# Shaping a nanobody against a YdhG-like domain

The nanobody in this example covers a patch of strands and loops on a YdhG-like domain-containing protein from Microbacteriaceae. The surface is chemically mixed: tyrosine, histidine and proline rings lie among charged side chains and backbone groups available for hydrogen bonding.

Target sequence: MTEIDDYIAAAPEATRERLTAVREVLLRCIPNGTEAFRYGMPAVMIDARHGLHYAHWKQHLALYPIYRGDETFEATVGPFRAKTDSVHFSHAQPLPLDVIELIATALAVRD

Starting nanobody: QVQLQESGGGLVQAGGSLRLSCAASGRTSGAIGYGWYRQAPGKEREFVATIIEGGNTDYADSVKGRFTISRDNAKNTVYLQMNSLKPEDTAVYYCAASVNYSGLVSGSAKGWSYWGQGTQVTVSS

The two are predicted to dock like this:
């Protein structure tokens, strides 16, 4: 059992499926990534300093950090951008796995 | 610009406690997290603790269970409660603030936007 497994298991029941889906997308899209538990949240790291963290909160899931991308990237990701370089996905809406995939893929090739 | 001012440092016996404060002024709406770093003579500045927006915290292994970072948003003040102090904790302690998650999560001192002047903590045996 990892700290990430414990984090997901401790989440509200409805949120566990959403967290698991995010985890699976990130691992698939960042094939050289290593899982870590940092700042109290799970992450997929591409090196010691760069990765994508995901967390559940009362009203949303969040991903951090979201680097600036090209015009197409920003058109797709922009509606979900929140304070500074984060994105929020409301629990009240379907989880947009295609957007999460775009974010993860962009990080994987950023190197 | 955010300006940071530390206080609460001093001389303390091993096993004692100190509470450091970091008062943030200026535009604080841009800061998404605060941290404490320390620098001992002849060493590089090392990470101690962080607190991010939402209240999540992280600590260096050497201070886990002894140090607690907290934030009072009404006072724009970050605290570092230091218990069970050891001579190895002797250092200048710096408060830092970040305006983006990419800087904060990098784990590098270079990723932090603002720094205080530091406050000396000396732990005698």
């Amino acid at each position: 059992m990892t700290e990430i497994d414990d984090y997901i298991a401790a989440a509200p029941e409805a949120t566990r499926e959403r967290l698991t889906a995010v985890r699976e997308v990130l691992l698939r899209c960042i094939p050289n990534g290593t899982e870590a538990f940092r700042y109290g949240m799970p992450a997929v790291m591409i090196d010691a300093r760069h990765g994508l963290h995901y967390a559940h909160w009362k009203q949303h899931l969040a991903l951090y950090p979201i680097y600036r991308g090209d015009e197409t990237f920003e058109a797709t990701v922009g509606p979900f951008r929140a304070k500074t370089d984060s994105v929020h996905f409301s629990h009240a809406q379907p989880l947009p796995l295609d957007v999460i995939e775009l974010i993860a893929t962009a990080l994987a090739v950023r190197d | 610009q955010v300006q940071l001012q530390e206080s609460g440092g001093g001389l303390v016996q091993a096993g004692g406690s100190l509470r450091l404060s970091c008062a943030a002024s200026g535009r604080t709406s841009g800061a998404i997290g605060y941290g404490w770093y320390r620098q001992a003579p002849g060493k590089e500045r090392e990470f101690v603790a962080t607190i991010i927006e939402g209240g999540n915290t992280d600590y260096a292994d050497s201070v886990k269970g002894r140090f607690t970072i907290s934030r009072d948003n009404a006072k724009n003040t970050v605290y570092l409660q230091m218990n069970s102090l050891k001579p190895e904790d002797t250092a200048v302690y710096y408060c830092a603030a970040s305006v983006n998650y990419s800087g904060l999560v990098s784990g590098s001192a270079k990723g932090w936007s603002y720094w205080g002047q530091g406050t000396q903590v000396t732990v005698s045996s």

The target's strands contribute Arg38, Met41, His50, His53, Trp57 and Tyr64 to the patch. Its loops supply Tyr39, Gly40, Arg49, Pro65, Tyr67 and the stretch from Lys83 to Ser86. Numbering is sequential along each chain and follows no antibody scheme.

All structures and outcomes here are predicted by computation, and none has been measured in the laboratory. Each design is made from the running best, initially the starting nanobody, and compared with it. Substitutions carry forward only when a design becomes the new running best.

## The CDR3 loop and CDR2 position 56

The first design carries V105D in CDR3, the binder's third complementarity-determining region, and is predicted to bind more weakly than the start. Neither molecule can be placed reliably on the target, so no contact explains the difference. In general, aspartate costs more to remove from water than valine does, which may matter here.

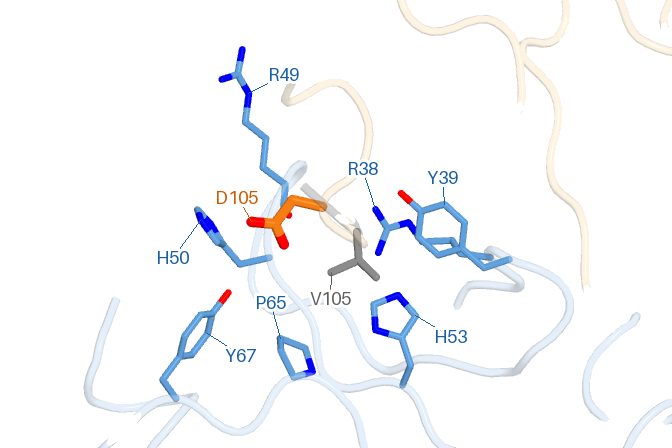
V105D is shown with the old side chain in gray, the new one in orange, and target residues including Arg38, Tyr39, His53 and Pro65 in blue. The close-ups each come from a single predicted structure, whose polar contacts are dashed; only those that persist from model to model count as bonds in the text.

Pairing N56W in CDR2 with S106G in CDR3 weakens predicted binding. One substitution adds a bulky ring, while the other removes a hydroxyl and frees the backbone. The binding geometry remains uncertain, and either could be responsible.

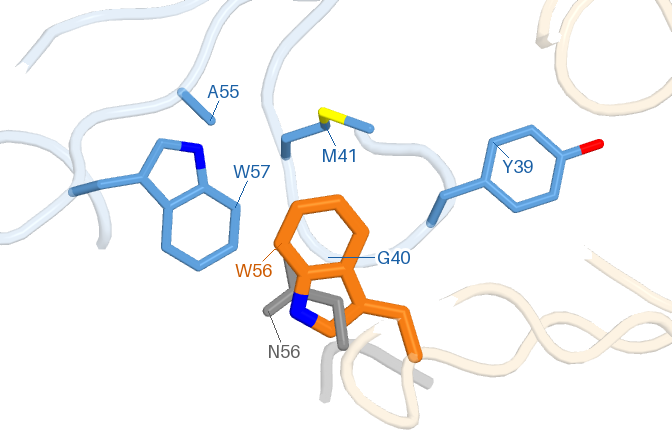
N56W is shown with target residues including Tyr39, Gly40 and Trp57.

With G107D, the nanobody is expected to bind more weakly. Glycine fits tight spaces and unusual backbone angles that aspartate may not, although there is no trustworthy complex in which to check this.

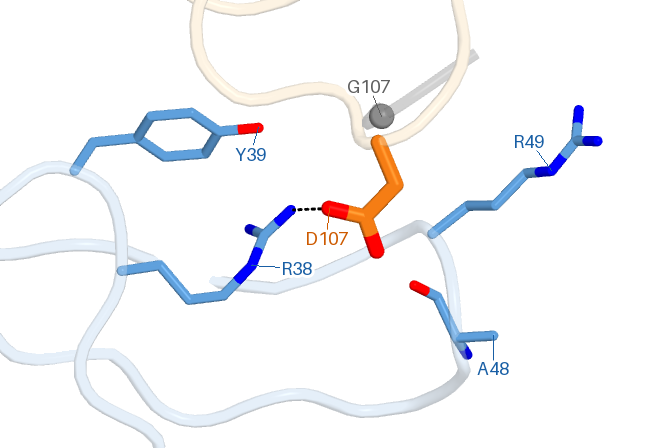
G107D appears with target Arg38, Tyr39, Ala48 and Arg49.

N100D leaves predicted binding about the same. Exchanging an amide for a carboxylate adds charge while nearly preserving shape. The binder's placement is still unresolved, and the substitution is not kept.

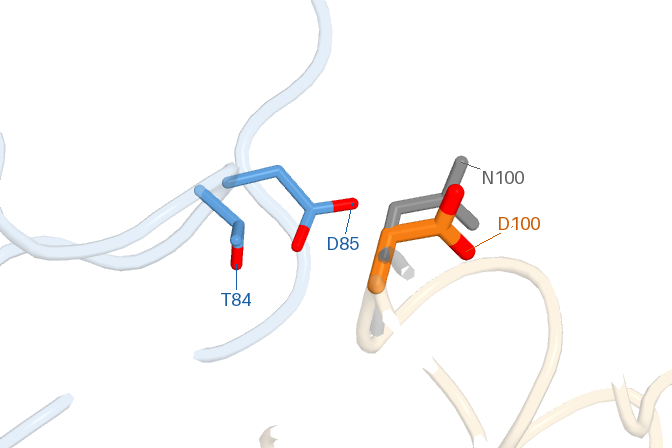
N100D is drawn with target Thr84 and Asp85.

The S106W design is predicted to bind more weakly. An indole ring may be too large for the space that serine occupies, but no dependable contacts are available to support that inference.

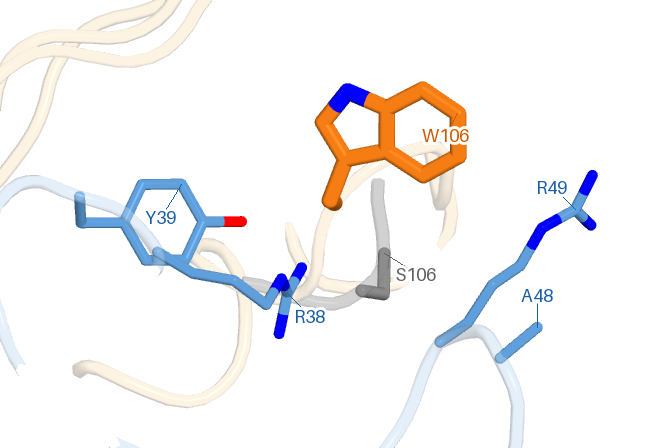
S106W is shown with target Arg38, Tyr39, Ala48 and Arg49.

L104E lowers the computed affinity, so the start remains the running best. Glutamate puts a charge where leucine offers a nonpolar surface. That could be costly at an interface, though neither design has a settled position on the target.

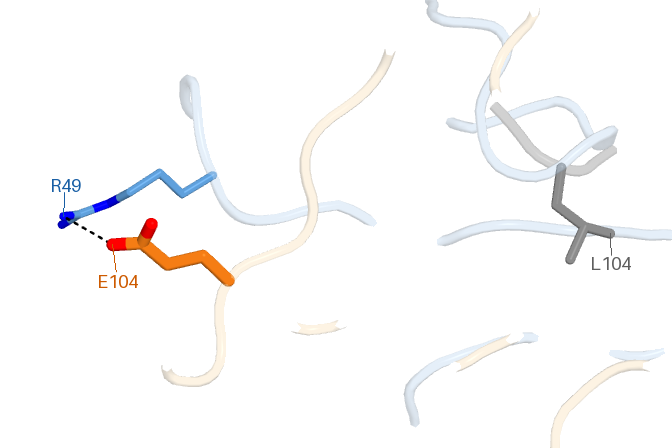
L104E appears with target Arg49, with the old binder laid onto the new pose.

The design with S106T is predicted to bind more tightly and becomes the running best. The nanobody now takes up a well-defined position, in which its Thr106 rests against target Arg49 and forms a backbone hydrogen bond to it. Threonine keeps serine's hydroxyl and adds a methyl group on the beta carbon. This branch plausibly adds packing surface and restrains the loop without the bulk of tryptophan.

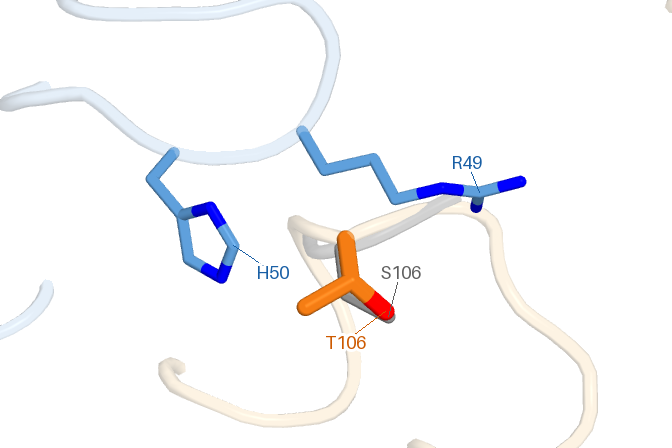
S106T is drawn with target Arg49 and His50.

## CDR1 and CDR2 beside the target's loops

A31E, in CDR1, is predicted to bind far more weakly than the new running best. Binder Ala31 only grazes target Lys83, and with glutamate the complex is no longer well defined. A nearby lysine might seem to invite an acidic partner, but proximity does not ensure the geometry of a salt bridge. The light original contact does not explain so large a loss.

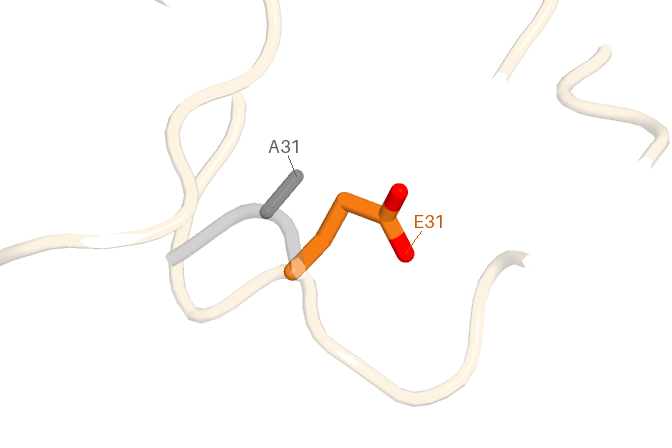
A31E is shown with no target residue close enough to be drawn.

T57F, in CDR2, causes a large drop in predicted affinity. Binder Thr57 makes glancing contact with target Tyr39 and Gly40, whereas the phenylalanine variant has no reliable placement. Threonine favors extended backbone conformations, so its role may be to support the shape of CDR2.

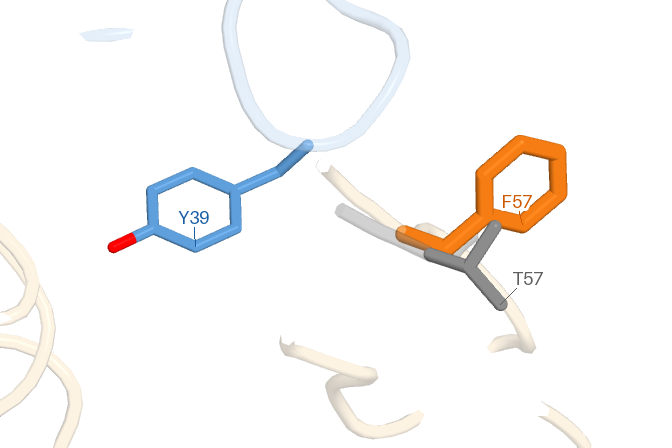
T57F appears with target Tyr39.

## The surface around target Asp85 and Tyr39

With Y101K, the nanobody is expected to bind much more weakly. Binder Tyr101 lies against target Tyr64, Pro65, Asp85 and Ser86 and makes a backbone hydrogen bond to Asp85. Lysine could in principle pair with that aspartate, yet no convincing complex emerges. A flexible, charged chain probably cannot replace the broad face of the ring.

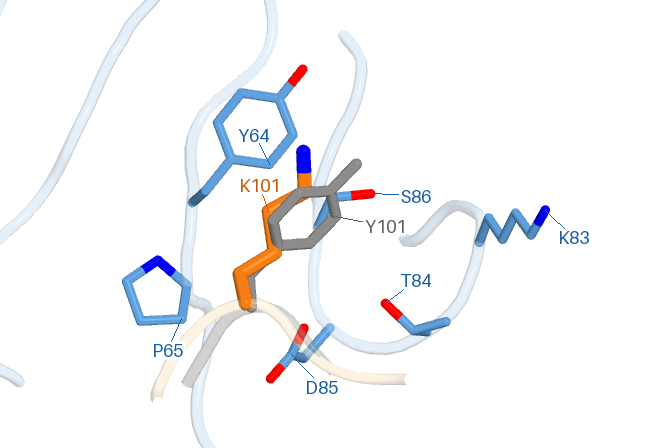
Y101K is laid onto the earlier design's pose, with target residues including Tyr64, Pro65 and Asp85.

Y101W is also predicted to bind far more weakly. The side chain stays aromatic, but the tyrosine's contacts give way to an uncertain arrangement. Aromatic character alone therefore seems insufficient, and the larger indole may not fit between target Pro65 and the Asp85 loop.

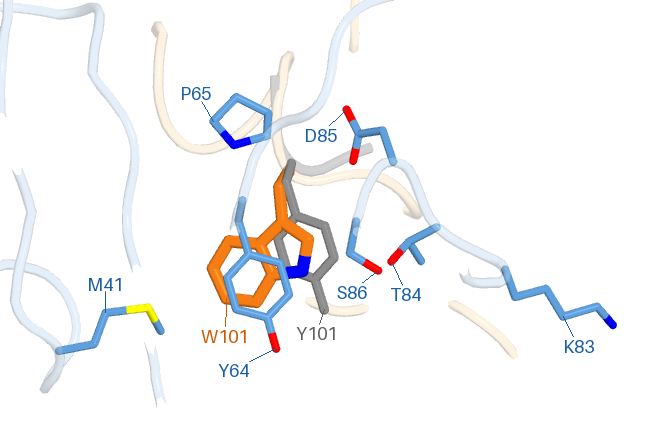
Y101W is shown with target residues including Tyr64, Pro65, Asp85 and Ser86.

Together, N56F and S102G greatly weaken predicted binding. In the running best, binder Asn56 hydrogen-bonds to the backbone of target Tyr39. Binder Ser102 sits against target Pro65 and Tyr67 and bonds to Asp85 through both backbone and side chain. Each substitution removes a hydrogen-bonding side chain, and the variant cannot be positioned with confidence. Their separate effects are unknown.

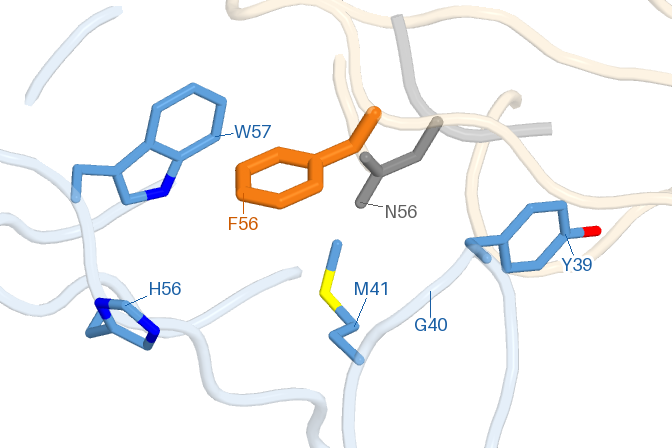
N56F is drawn with target residues including Tyr39, Gly40 and Met41.

The A31Y design is predicted to bind much more weakly. Alanine's slight contact with target Lys83 is again replaced by an unresolved complex. Since both glutamate and tyrosine fare badly, the position may need a small residue, perhaps for the sake of CDR1's own conformation.

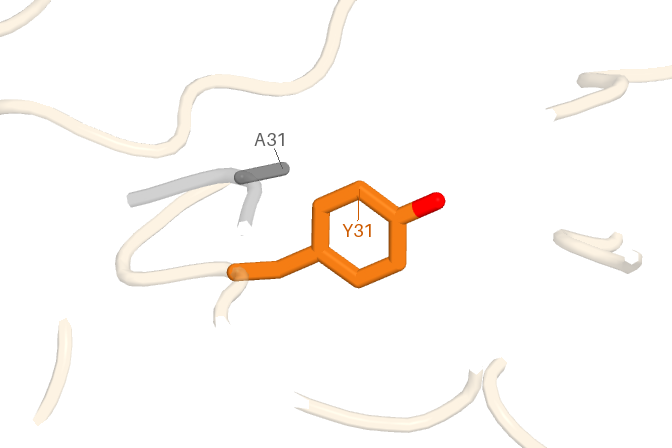
A31Y appears with no target residue near enough to be drawn.

Y101V sharply reduces the computed affinity. Valine is hydrophobic but probably too short to span the surface from target Tyr64 to Ser86 that tyrosine covers, and the variant finds no clear binding mode. Taken with lysine and tryptophan, it suggests that this site selects for tyrosine's particular size and shape.

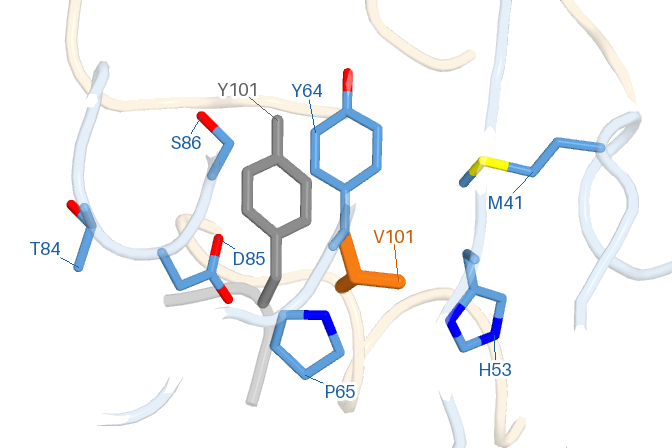
Y101V is shown with target residues including Tyr64, Pro65 and Asp85.

Combining S102R with T106D gives a design expected to bind far more weakly. Arginine removes the binder hydroxyl that bonds to target Asp85, and aspartate replaces the threonine lying against target Arg49. Both new charges look complementary on paper, but no reliable complex supports either pairing. Close fit may matter more than charge here, although the loss cannot be assigned to one substitution.

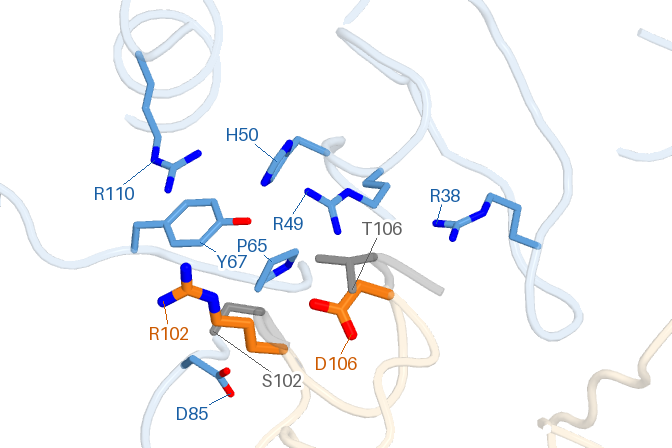
S102R and T106D appear with target residues including Arg49, Pro65, Tyr67 and Asp85.

T57R is predicted to bind more weakly, though the penalty is smaller than with phenylalanine. The binder's placement becomes uncertain, which threonine's faint contact with target Tyr39 and Gly40 does little to explain. Both replacements are larger and lack beta branching, consistent with a structural role for Thr57.

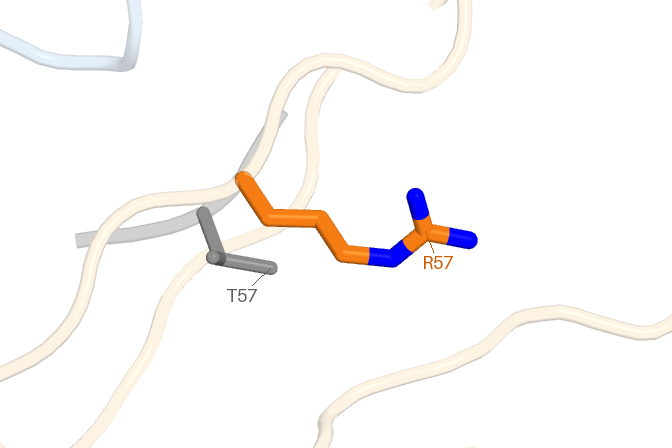
T57R is shown with no target residue within drawing distance.

For L104D, predicted binding is much weaker. Binder Leu104 presses against target Tyr39 and forms a backbone hydrogen bond to it, while the aspartate variant has no dependable orientation. Aspartate has the same backbone groups, so the likelier cause is the exchange of nonpolar packing for a charge beside the ring. The earlier glutamate result fits this reading.

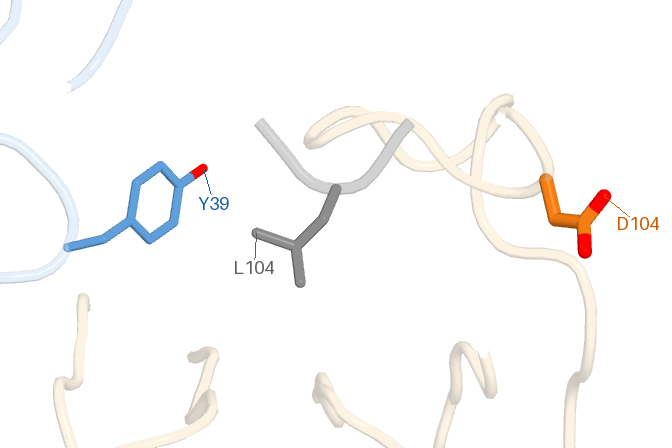
L104D is laid onto the earlier design's pose, with target Tyr39.

## Where CDR2 and CDR3 meet at target Tyr39

The design carrying D58R and V105F is predicted to bind far more tightly and becomes the running best. Binder Asp58 lies against target Tyr39, and arginine keeps that contact while adding a hydrogen bond to it. At binder position 105, phenylalanine preserves valine's backbone hydrogen bond to target Arg38 and its packing with Tyr39 and His53, but contacts Tyr64 in place of Pro65.

A phenyl ring plausibly fills this aromatic site better than valine, and such a site would also account for the poor showing of V105D. Because the substitutions arrive together, however, this comparison cannot divide the credit.

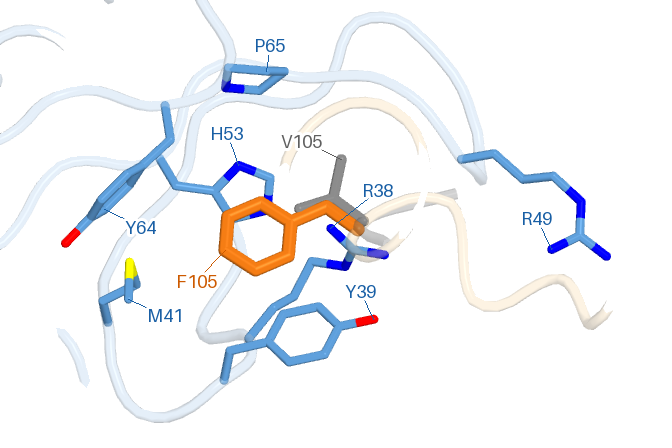
V105F is drawn with target residues including Arg38, Tyr39, His53, Tyr64 and Pro65.

R58A tightens predicted binding further, and this design becomes the running best. Binder Ala58 still touches target Tyr39, although arginine's hydrogen bond is gone. That bond may not repay the cost of immobilizing a long, charged side chain and partly removing it from water. Arginine is thus dispensable, which points toward Phe105 as a source of the preceding gain, though removal of Asp58 may also have helped.

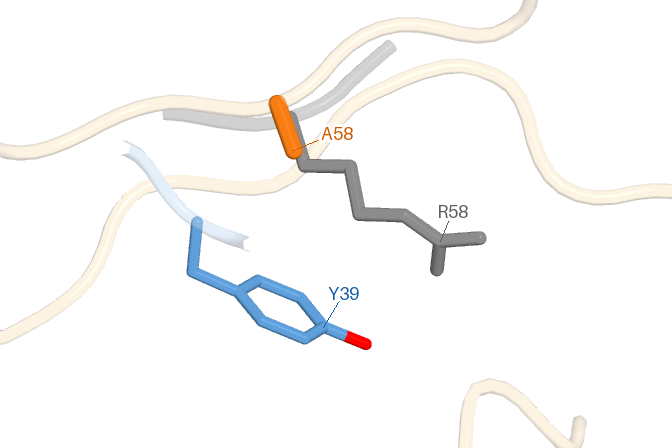
R58A appears with target Tyr39.

## The assembled interface

The best design overall differs from the start by D58A, V105F and S106T. It is predicted to bind far more tightly than the starting nanobody, and its interface is modelled with confidence.

Final nanobody: QVQLQESGGGLVQAGGSLRLSCAASGRTSGAIGYGWYRQAPGKEREFVATIIEGGNTAYADSVKGRFTISRDNAKNTVYLQMNSLKPEDTAVYYCAASVNYSGLFTGSAKGWSYWGQGTQVTVSS

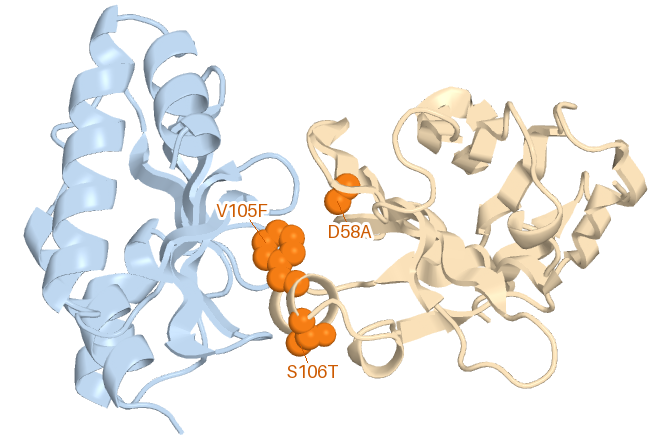
The whole final complex is shown with the target in pale blue, the binder in pale orange, and the side chains that differ from the start as orange spheres.

The predictions favor a binder that surrounds target Tyr39 with uncharged side chains. Binder Thr50, Ala58, Leu104 and Phe105 all meet this residue, with a small side chain preferred over arginine at 58, a nonpolar one at 104, and an aromatic one at 105 that also reaches target His53 and Tyr64. Nearby, the amide of binder Asn56 bonds to the backbone of target Tyr39 and Gly40, and the compact, branched Thr106 suits target Arg49.

Around the target's Asp85 loop, the predictions favor keeping the binder's tyrosine at 101 and its small hydroxyl-bearing serine at 102. Binder Ile32 packs against target Lys83 and Thr84, Glu53 forms a salt bridge with target Lys83, and Val99 makes a backbone hydrogen bond to target Thr84, although no design varies these positions.

The predictions disfavor larger residues at binder positions 31 and 57, acidic ones at 104, 105 and 107, and tryptophan at 106. They give no support to adding a charge simply because an opposite charge lies nearby. Much of CDR3's hydrogen bonding runs through its backbone, so the favored side chains appear to be those that pack closely while leaving that backbone in place.